# Substitutions in a minibinder against an ArnR1-like protein

The target was an ArnR1-like winged helix-turn-helix domain-containing protein from an unclassified Methanosphaera, possibly a single domain of it. Its site combined hydrophobic side chains from helices and loops with polar and charged neighbours.

Target sequence: MVMDITKSILRSLLVNQEVGTIISSKKFNKLQIWKEEVTPYLEKLQNMGYIDSYRKSMGIKFKILKPISLNTISNL

Starting 73-residue minibinder: SEDEEAERIFDEGISLLKRVVEKAEEQGDEELLEKIDEPTRPAFKRIFEDGMSLKAVSEFLPIVNKFAKIVLN

The two are predicted to dock like this:
């Protein structure tokens, strides 16, 4: 098994969140793994319609638009 | 501040966890990788639900240190 730490973080944060939930990333934005590895995956999720990153908010928060499953994160 | 300390502890834990996972993968030790993943998943959940609290992050680092002692020594 290949353990993907970044996807493990995303699973912990995003799976089973209700549609419409707004998640603040303000406390996470300074984390090295967030800036370098998590953010590109969040962009993929936005392009696939799963989240809205509120571009005018400079990535401080994002909203869940569609249910995100374990398979959703695994297939990134 | 507590936020800056939590950030440092989290980054340290992630850096160390990456080394631990890399070593376990080099050894081809899939059982060990599962044993690492098992406590790590709930630790991440606590951290991200609590918004990077110093308490939640401080509980994460000992988990990683335990595996680092096993794998990197």
């Amino acid at each position: 098994m290949v353990m993907d730490i970044t996807k493990s973080i995303l699973r912990s944060l995003l799976v089973n969140q209700e549609v419409g939930t707004i998640i603040s990333s303000k406390k996470f934005n300074k984390l090295q793994i967030w800036k370098e590895e998590v953010t590109p995956y969040l962009e993929k999720l936005q392009n696939m319609g799963y989240i809205d990153s509120y571009r005018k908010s400079m990535g401080i928060k994002f909203k869940i638009l569609k249910p995100i499953s374990l398979n959703t994160i695994s297939n990134l | 501040s507590e936020d800056e300390e939590a950030e440092r502890i989290f980054d340290e834990g992630i850096s160390l966890l990456k080394r631990v996972v890399e070593k376990a993968e080099e050894q081809g030790d899939e059982e060990l990788l599962e044993k690492i993943d098992e406590p790590t998943r709930p630790a991440f959940k606590r951290i991200f639900e609590d918004g990077m609290s110093l308490k939640a992050v401080s509980e994460f680092l000992p988990i990683v240190n335990k595996f680092a002692k096993i794998v990197l020594n």

All structures and outcomes here were computed, and remain predictions untested by measurement.

## Step 1. Binder positions 18 and 52

With Lys18 to Arg and Met52 to Pro in the sequence, predicted affinity was lower than for the starting design. In helix 1, arginine kept lysine's contact with target Ile5 and salt bridge to Glu37. In the loop, proline kept methionine's contacts with target Lys27 and Phe28 but lost Leu31. Binder Phe48 picked up that leucine, while binder Thr40 left target Met3. Proline's shorter reach was a plausible, though unisolated, cause. Neither substitution was kept.

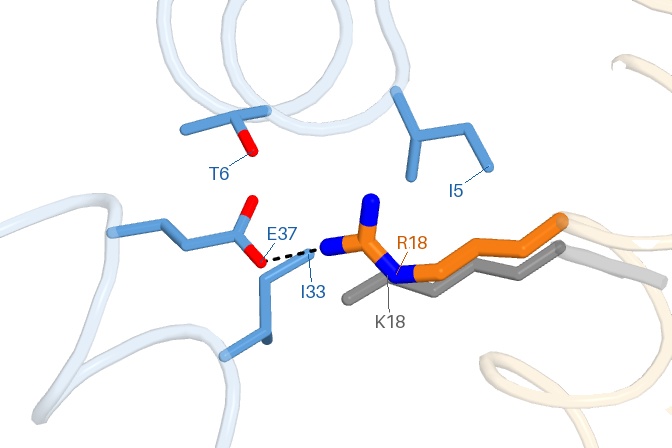
Lys18 to Arg, with the old side chain gray, the new one orange, and target Ile5, Thr6, Ile33 and Glu37 blue. Throughout, dashed lines are the polar contacts of just the one model drawn; some don't hold up in repeat predictions, and the text doesn't count them.

## Step 2. Binder positions 7 and 10

The variant with Glu7 to Asp and Phe10 to Met fell far below the running best in modelled binding. Both original helix 1 residues had rested against target Leu31, and the glutamate also against Lys30. The variant could not be placed reliably and was dropped. A shorter acid and a missing ring may have left this patch poorly covered.

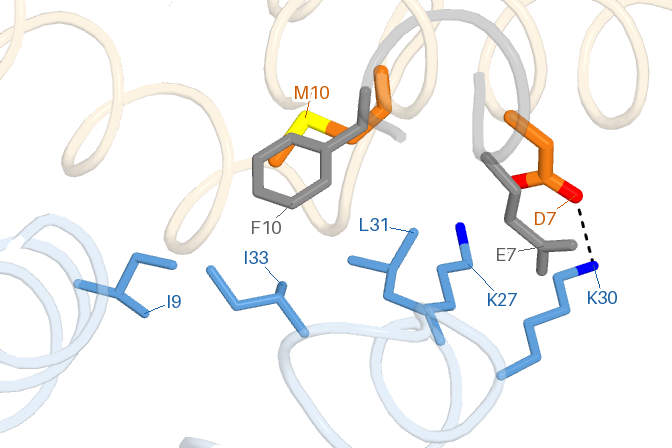
Glu7 to Asp and Phe10 to Met, with target Lys30, Leu31 and Ile33.

## Step 3. Binder positions 14 and 48

Ile14 to Met with Phe48 to Met was predicted to reduce affinity sharply. Binder Ile14, in helix 1, had met target Ile33, while binder Phe48, in helix 2, had nestled among target Ile9, Leu13 and Phe28. No dependable complex emerged. Methionine is hydrophobic but flexible, so shape may have mattered as well as greasiness.

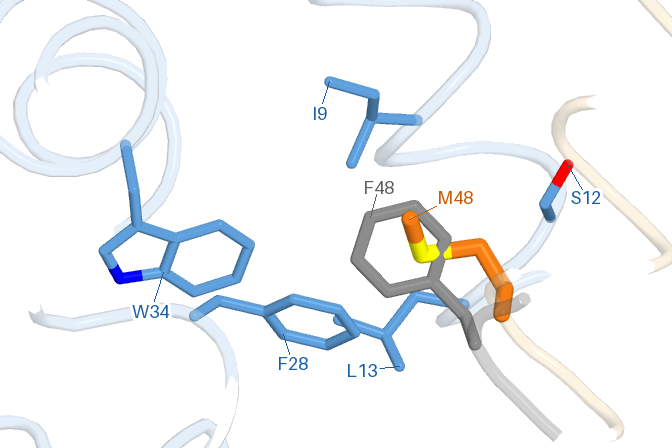
Phe48 to Met, with target Ile9, Leu13 and Phe28.

## Step 4. Binder positions 30 and 44

Against the running best, Glu30 to Thr with Phe44 to Trp lost heavily on predicted binding. In helix 2, the glutamate had hydrogen-bonded to the backbone of target Met1, and the phenylalanine had lain across target Ile5, Ser8 and Ile9. The new contacts were uncertain, but tryptophan may have been too bulky for that helical surface.

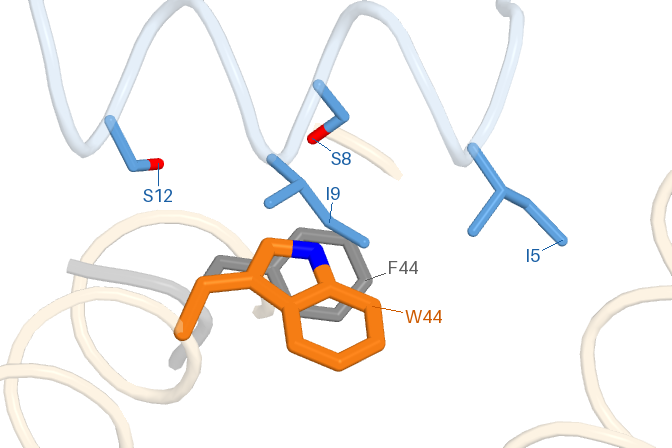
Phe44 to Trp, beside target Ile5, Ser8, Ile9 and Ser12.

## Step 5. Binder positions 7 and 25

Once Glu7 to Asp and Glu25 to Asp were in helix 1, expected affinity was much lower. Binder Glu7 had leaned on target Lys30 and Leu31, whereas binder Glu25 only grazed target Val2 and Met3. No trustworthy arrangement resulted. Both substitutions preserved charge while removing a methylene, suggesting a cost from lost reach or aspartate's weaker helix preference.

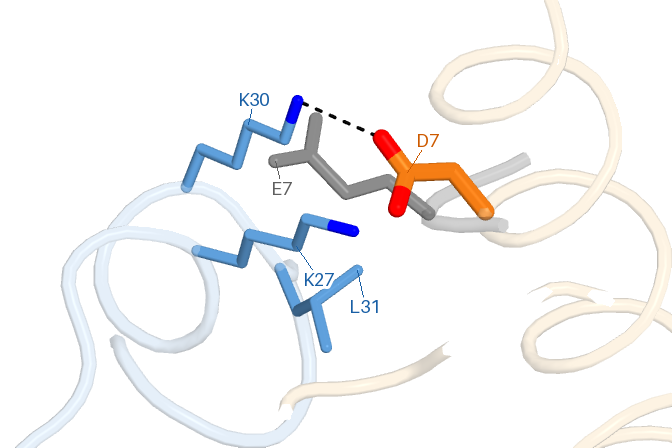
Glu7 to Asp, near target Lys27, Lys30 and Leu31.

## Step 6. Binder positions 21 and 48

The variant carrying Val21 to Thr and Phe48 to Ile greatly underperformed the running best in computed binding. The helix 1 valine had offered target Met3 a nonpolar surface, which threonine would make more polar. Isoleucine would lack the ring that had met target Ile9, Leu13 and Phe28. With the complex unresolved, either could have been responsible.

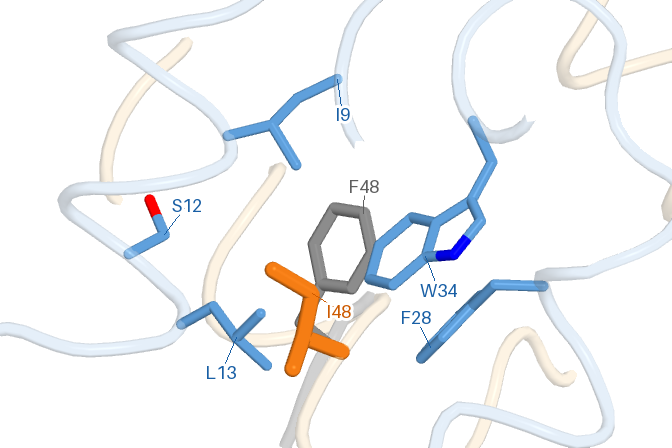
Phe48 to Ile, among target Ile9, Leu13 and Phe28.

## Step 7. Binder positions 11 and 37

Asp11 to Tyr with Asp37 to Glu, compared with the running best, was predicted to weaken binding severely. The helix 1 aspartate had hydrogen-bonded to the backbone of target Gln32, and the helix 2 aspartate had touched target Met3. The variant's placement was doubtful. A large aromatic side chain probably could not reproduce that close backbone bond.

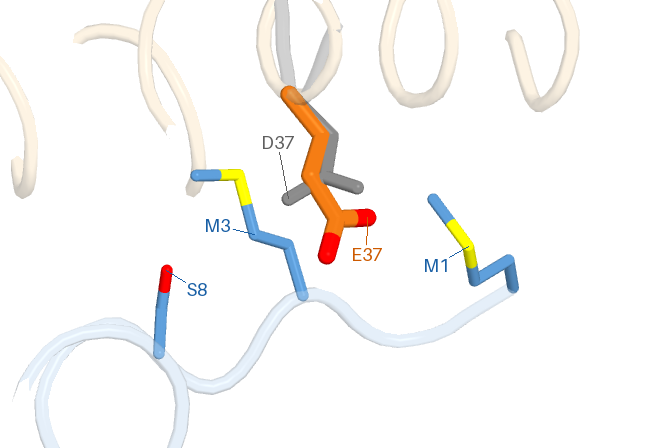
Asp37 to Glu, with the variant laid onto the earlier design's pose beside target Met1, Met3 and Ser8.

## Step 8. Binder positions 14 and 41

Ile14 to Thr with Arg41 to Lys lost to the running best by a wide margin in predicted binding. The isoleucine had sat against target Ile33, while the helix 2 arginine only brushed target Ser8 and Ser12. No clear binding mode appeared. A smaller, polar threonine would plausibly be a poor partner for the target's isoleucine.

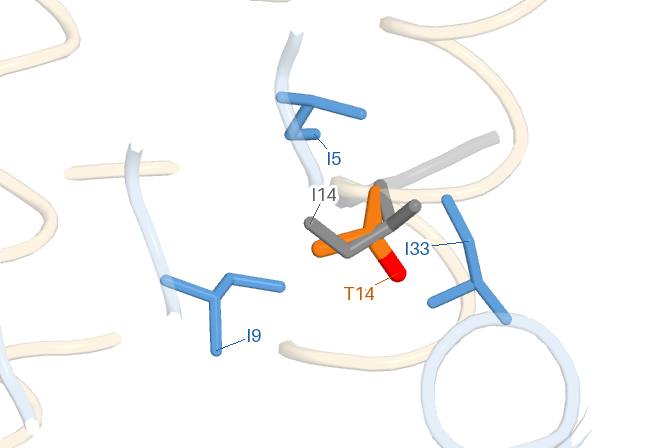
Ile14 to Thr, with target Ile5, Ile9 and Ile33.

## Step 9. Binder positions 44 and 48

With Phe44 to Met and Phe48 to Asp in place, computed affinity dropped steeply. Together the helix 2 rings had covered target Ile5, Ser8, Ile9, Leu13 and Phe28, and the variant found no convincing fit. Burying a carboxylate against hydrophobic residues is costly, which may have compounded the loss of both rings.

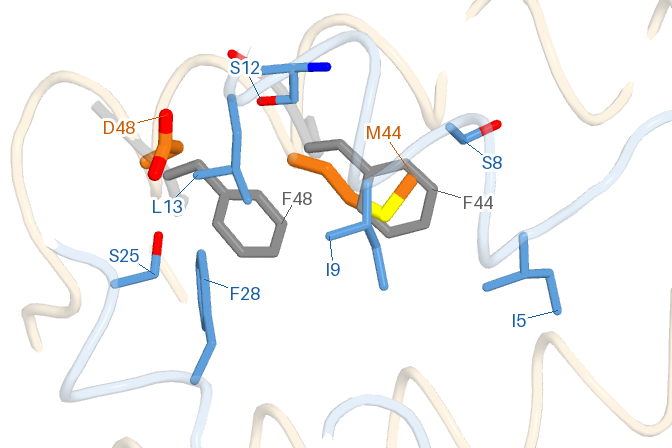
Phe44 to Met and Phe48 to Asp, with target Ile5, Ile9, Leu13 and Phe28.

## Step 10. Binder positions 34 and 44

The variant with Glu34 to Asn and Phe44 to Leu underperformed the running best in modelled binding. In helix 2, asparagine gave up a marginal contact with target Met1. Leucine only skimmed target Ile5 and Ser8 and no longer reached Ile9. Binder Lys18 also lost target Ile5, and binder Ile36 and Asp37 lost target Met3, suggesting that the smaller leucine loosened the surrounding interface.

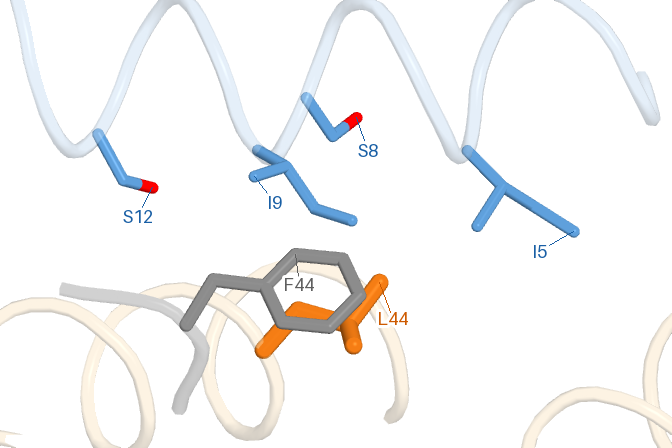
Phe44 to Leu, beside target Ile5, Ser8, Ile9 and Ser12.

## Step 11. Binder positions 44 and 48

Phe44 to Trp with Phe48 to His was predicted to cut affinity greatly. Both phenylalanines had contacted target Ile9 and its neighbours, but their replacements could not be located with confidence. Aromaticity alone appeared insufficient, perhaps because tryptophan is larger and histidine more polar.

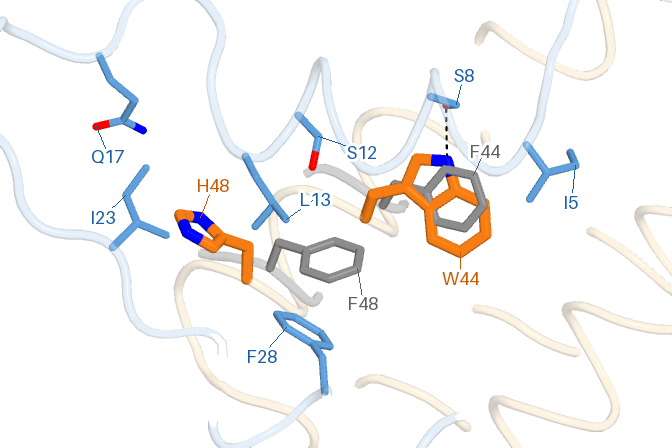
Phe44 to Trp and Phe48 to His, with target Ile5, Ser8, Leu13 and Phe28.

## Step 12. Binder positions 14 and 33

Against the running best, still the starting design, Ile14 to Leu with Leu33 to Trp lost badly on expected binding. The first substitution moved a side-chain branch that had faced target Ile33. The second added bulk in helix 2, where leucine had scarcely reached target Met1 and Met3. Without a reliable complex, the cause stayed open.

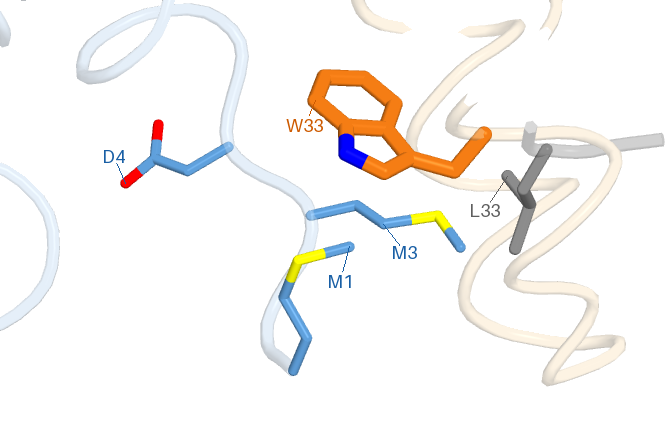
Leu33 to Trp, near target Met1, Met3 and Asp4.

## Step 13. Binder positions 51 and 56

Once Gly51 to Asp and Ala56 to Ser were in the sequence, predicted affinity was higher. The loop glycine had only grazed target Lys27 and Phe28. Aspartate hydrogen-bonded to target Ser25, whose hydroxyl suits a carboxylate, and made a backbone hydrogen bond with Lys27. Binder position 56, in helix 3, had no persistent contact before or after, so the loop was the likelier source of the gain, although it was not tested alone.

Binder Glu7 lost target Leu31, and binder Thr40 lost target Met3. Both substitutions were carried forward as the running best.

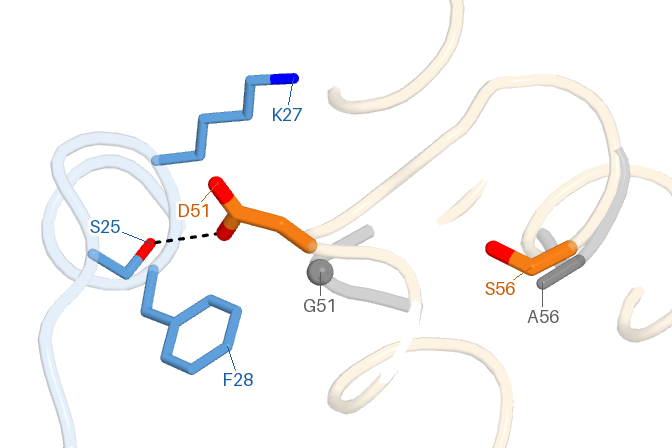
Gly51 to Asp and Ala56 to Ser, with target Ser25, Lys27 and Phe28.

## Step 14. Binder positions 10 and 51

The variant with Phe10 to Tyr and Asp51 to Ser fell far short of the new running best in computed binding. It had no well-defined placement and was dropped. Tyrosine may have brought an unwelcome hydroxyl near target Leu31, and serine may not have sustained aspartate's hydrogen bonds with target Ser25 and Lys27.

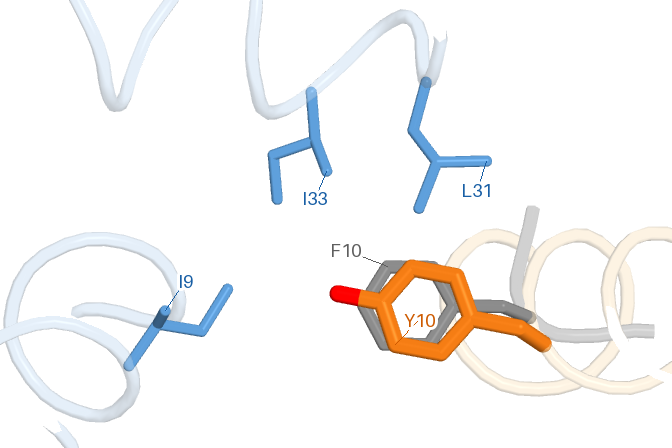
Phe10 to Tyr, with target Ile9, Leu31 and Ile33.

## Step 15. Binder positions 37 and 40

Asp37 to Tyr with Thr40 to Asp was predicted to reduce affinity greatly, and neither was kept. In the running best, the helix 2 aspartate only brushed target Ser8, and the threonine had no stable contact. These sparse contacts did not explain the result, and the variant's own were uncertain. A charge near target Met3, which the threonine had touched earlier, was one possible cost.

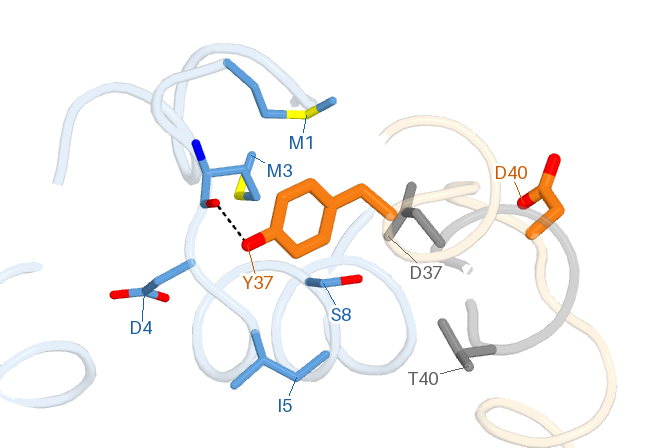
Asp37 to Tyr and Thr40 to Asp, near target Met3, Asp4, Ile5 and Ser8.

## Step 16. Binder positions 7 and 30

Against the running best, Glu7 to Val with Glu30 to Lys won on predicted binding. In helix 1, glutamate had reached only target Lys30, whereas valine also met Leu31, a natural hydrophobic partner. Binder position 30 went from no lasting contact to a light touch on target Met1.

Binder Asp3 and Asp51 gained packing against target Lys27, and binder Asp11 regained its bond to the target Gln32 backbone. The valine offered the more direct explanation, but the charge reversal could also have contributed. Both substitutions were kept.

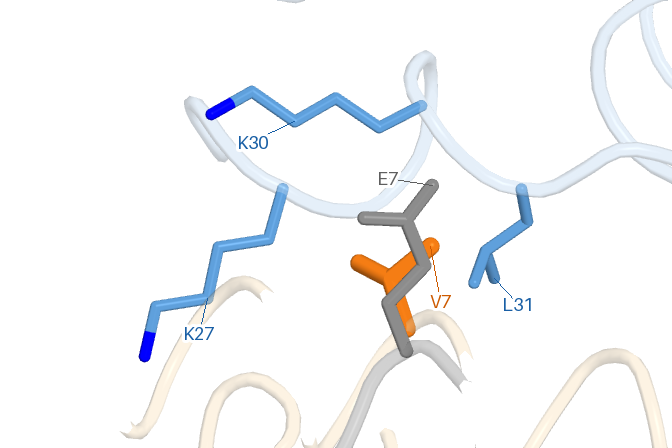
Glu7 to Val, beside target Lys27, Lys30 and Leu31.

## The resulting design and what the target wants

The best design came from step 16 and carried Glu7 to Val, Glu30 to Lys, Gly51 to Asp and Ala56 to Ser. Its predicted binding was far better than the starting design's, with a confidently modelled interface.

Final sequence: SEDEEAVRIFDEGISLLKRVVEKAEEQGDKELLEKIDEPTRPAFKRIFEDDMSLKSVSEFLPIVNKFAKIVLN

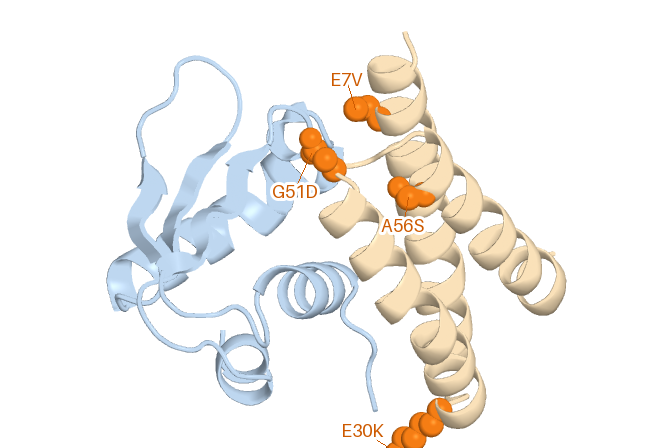
The final complex, with the target pale blue, the binder pale orange and side chains that differ from the start as orange spheres.

The predictions favored a closely fitted hydrophobic centre: binder Phe44 on target Ser8 and Ile9, and binder Phe48 on target Ile9, Leu13 and Phe28. Around it, binder Phe10 and Met52 covered target Leu31, binder Ile14 met target Ile33, and binder Leu17, Val21 and Ile36 covered target Ile5 and Met3.

At the edges, they favored a compact nonpolar residue at binder position 7 and an aspartate at 51 for target Ser25 and Lys27. The best design also retained binder Asp11 for the target Gln32 backbone, with salt bridges from binder Asp3 to target Lys27 and binder Lys18 to target Glu37.

They disfavored every variant that replaced binder Phe10, Ile14, Phe44 or Phe48, even conservatively, or put aspartate at position 7. Because substitutions always came in pairs, these single-position preferences remained inferences.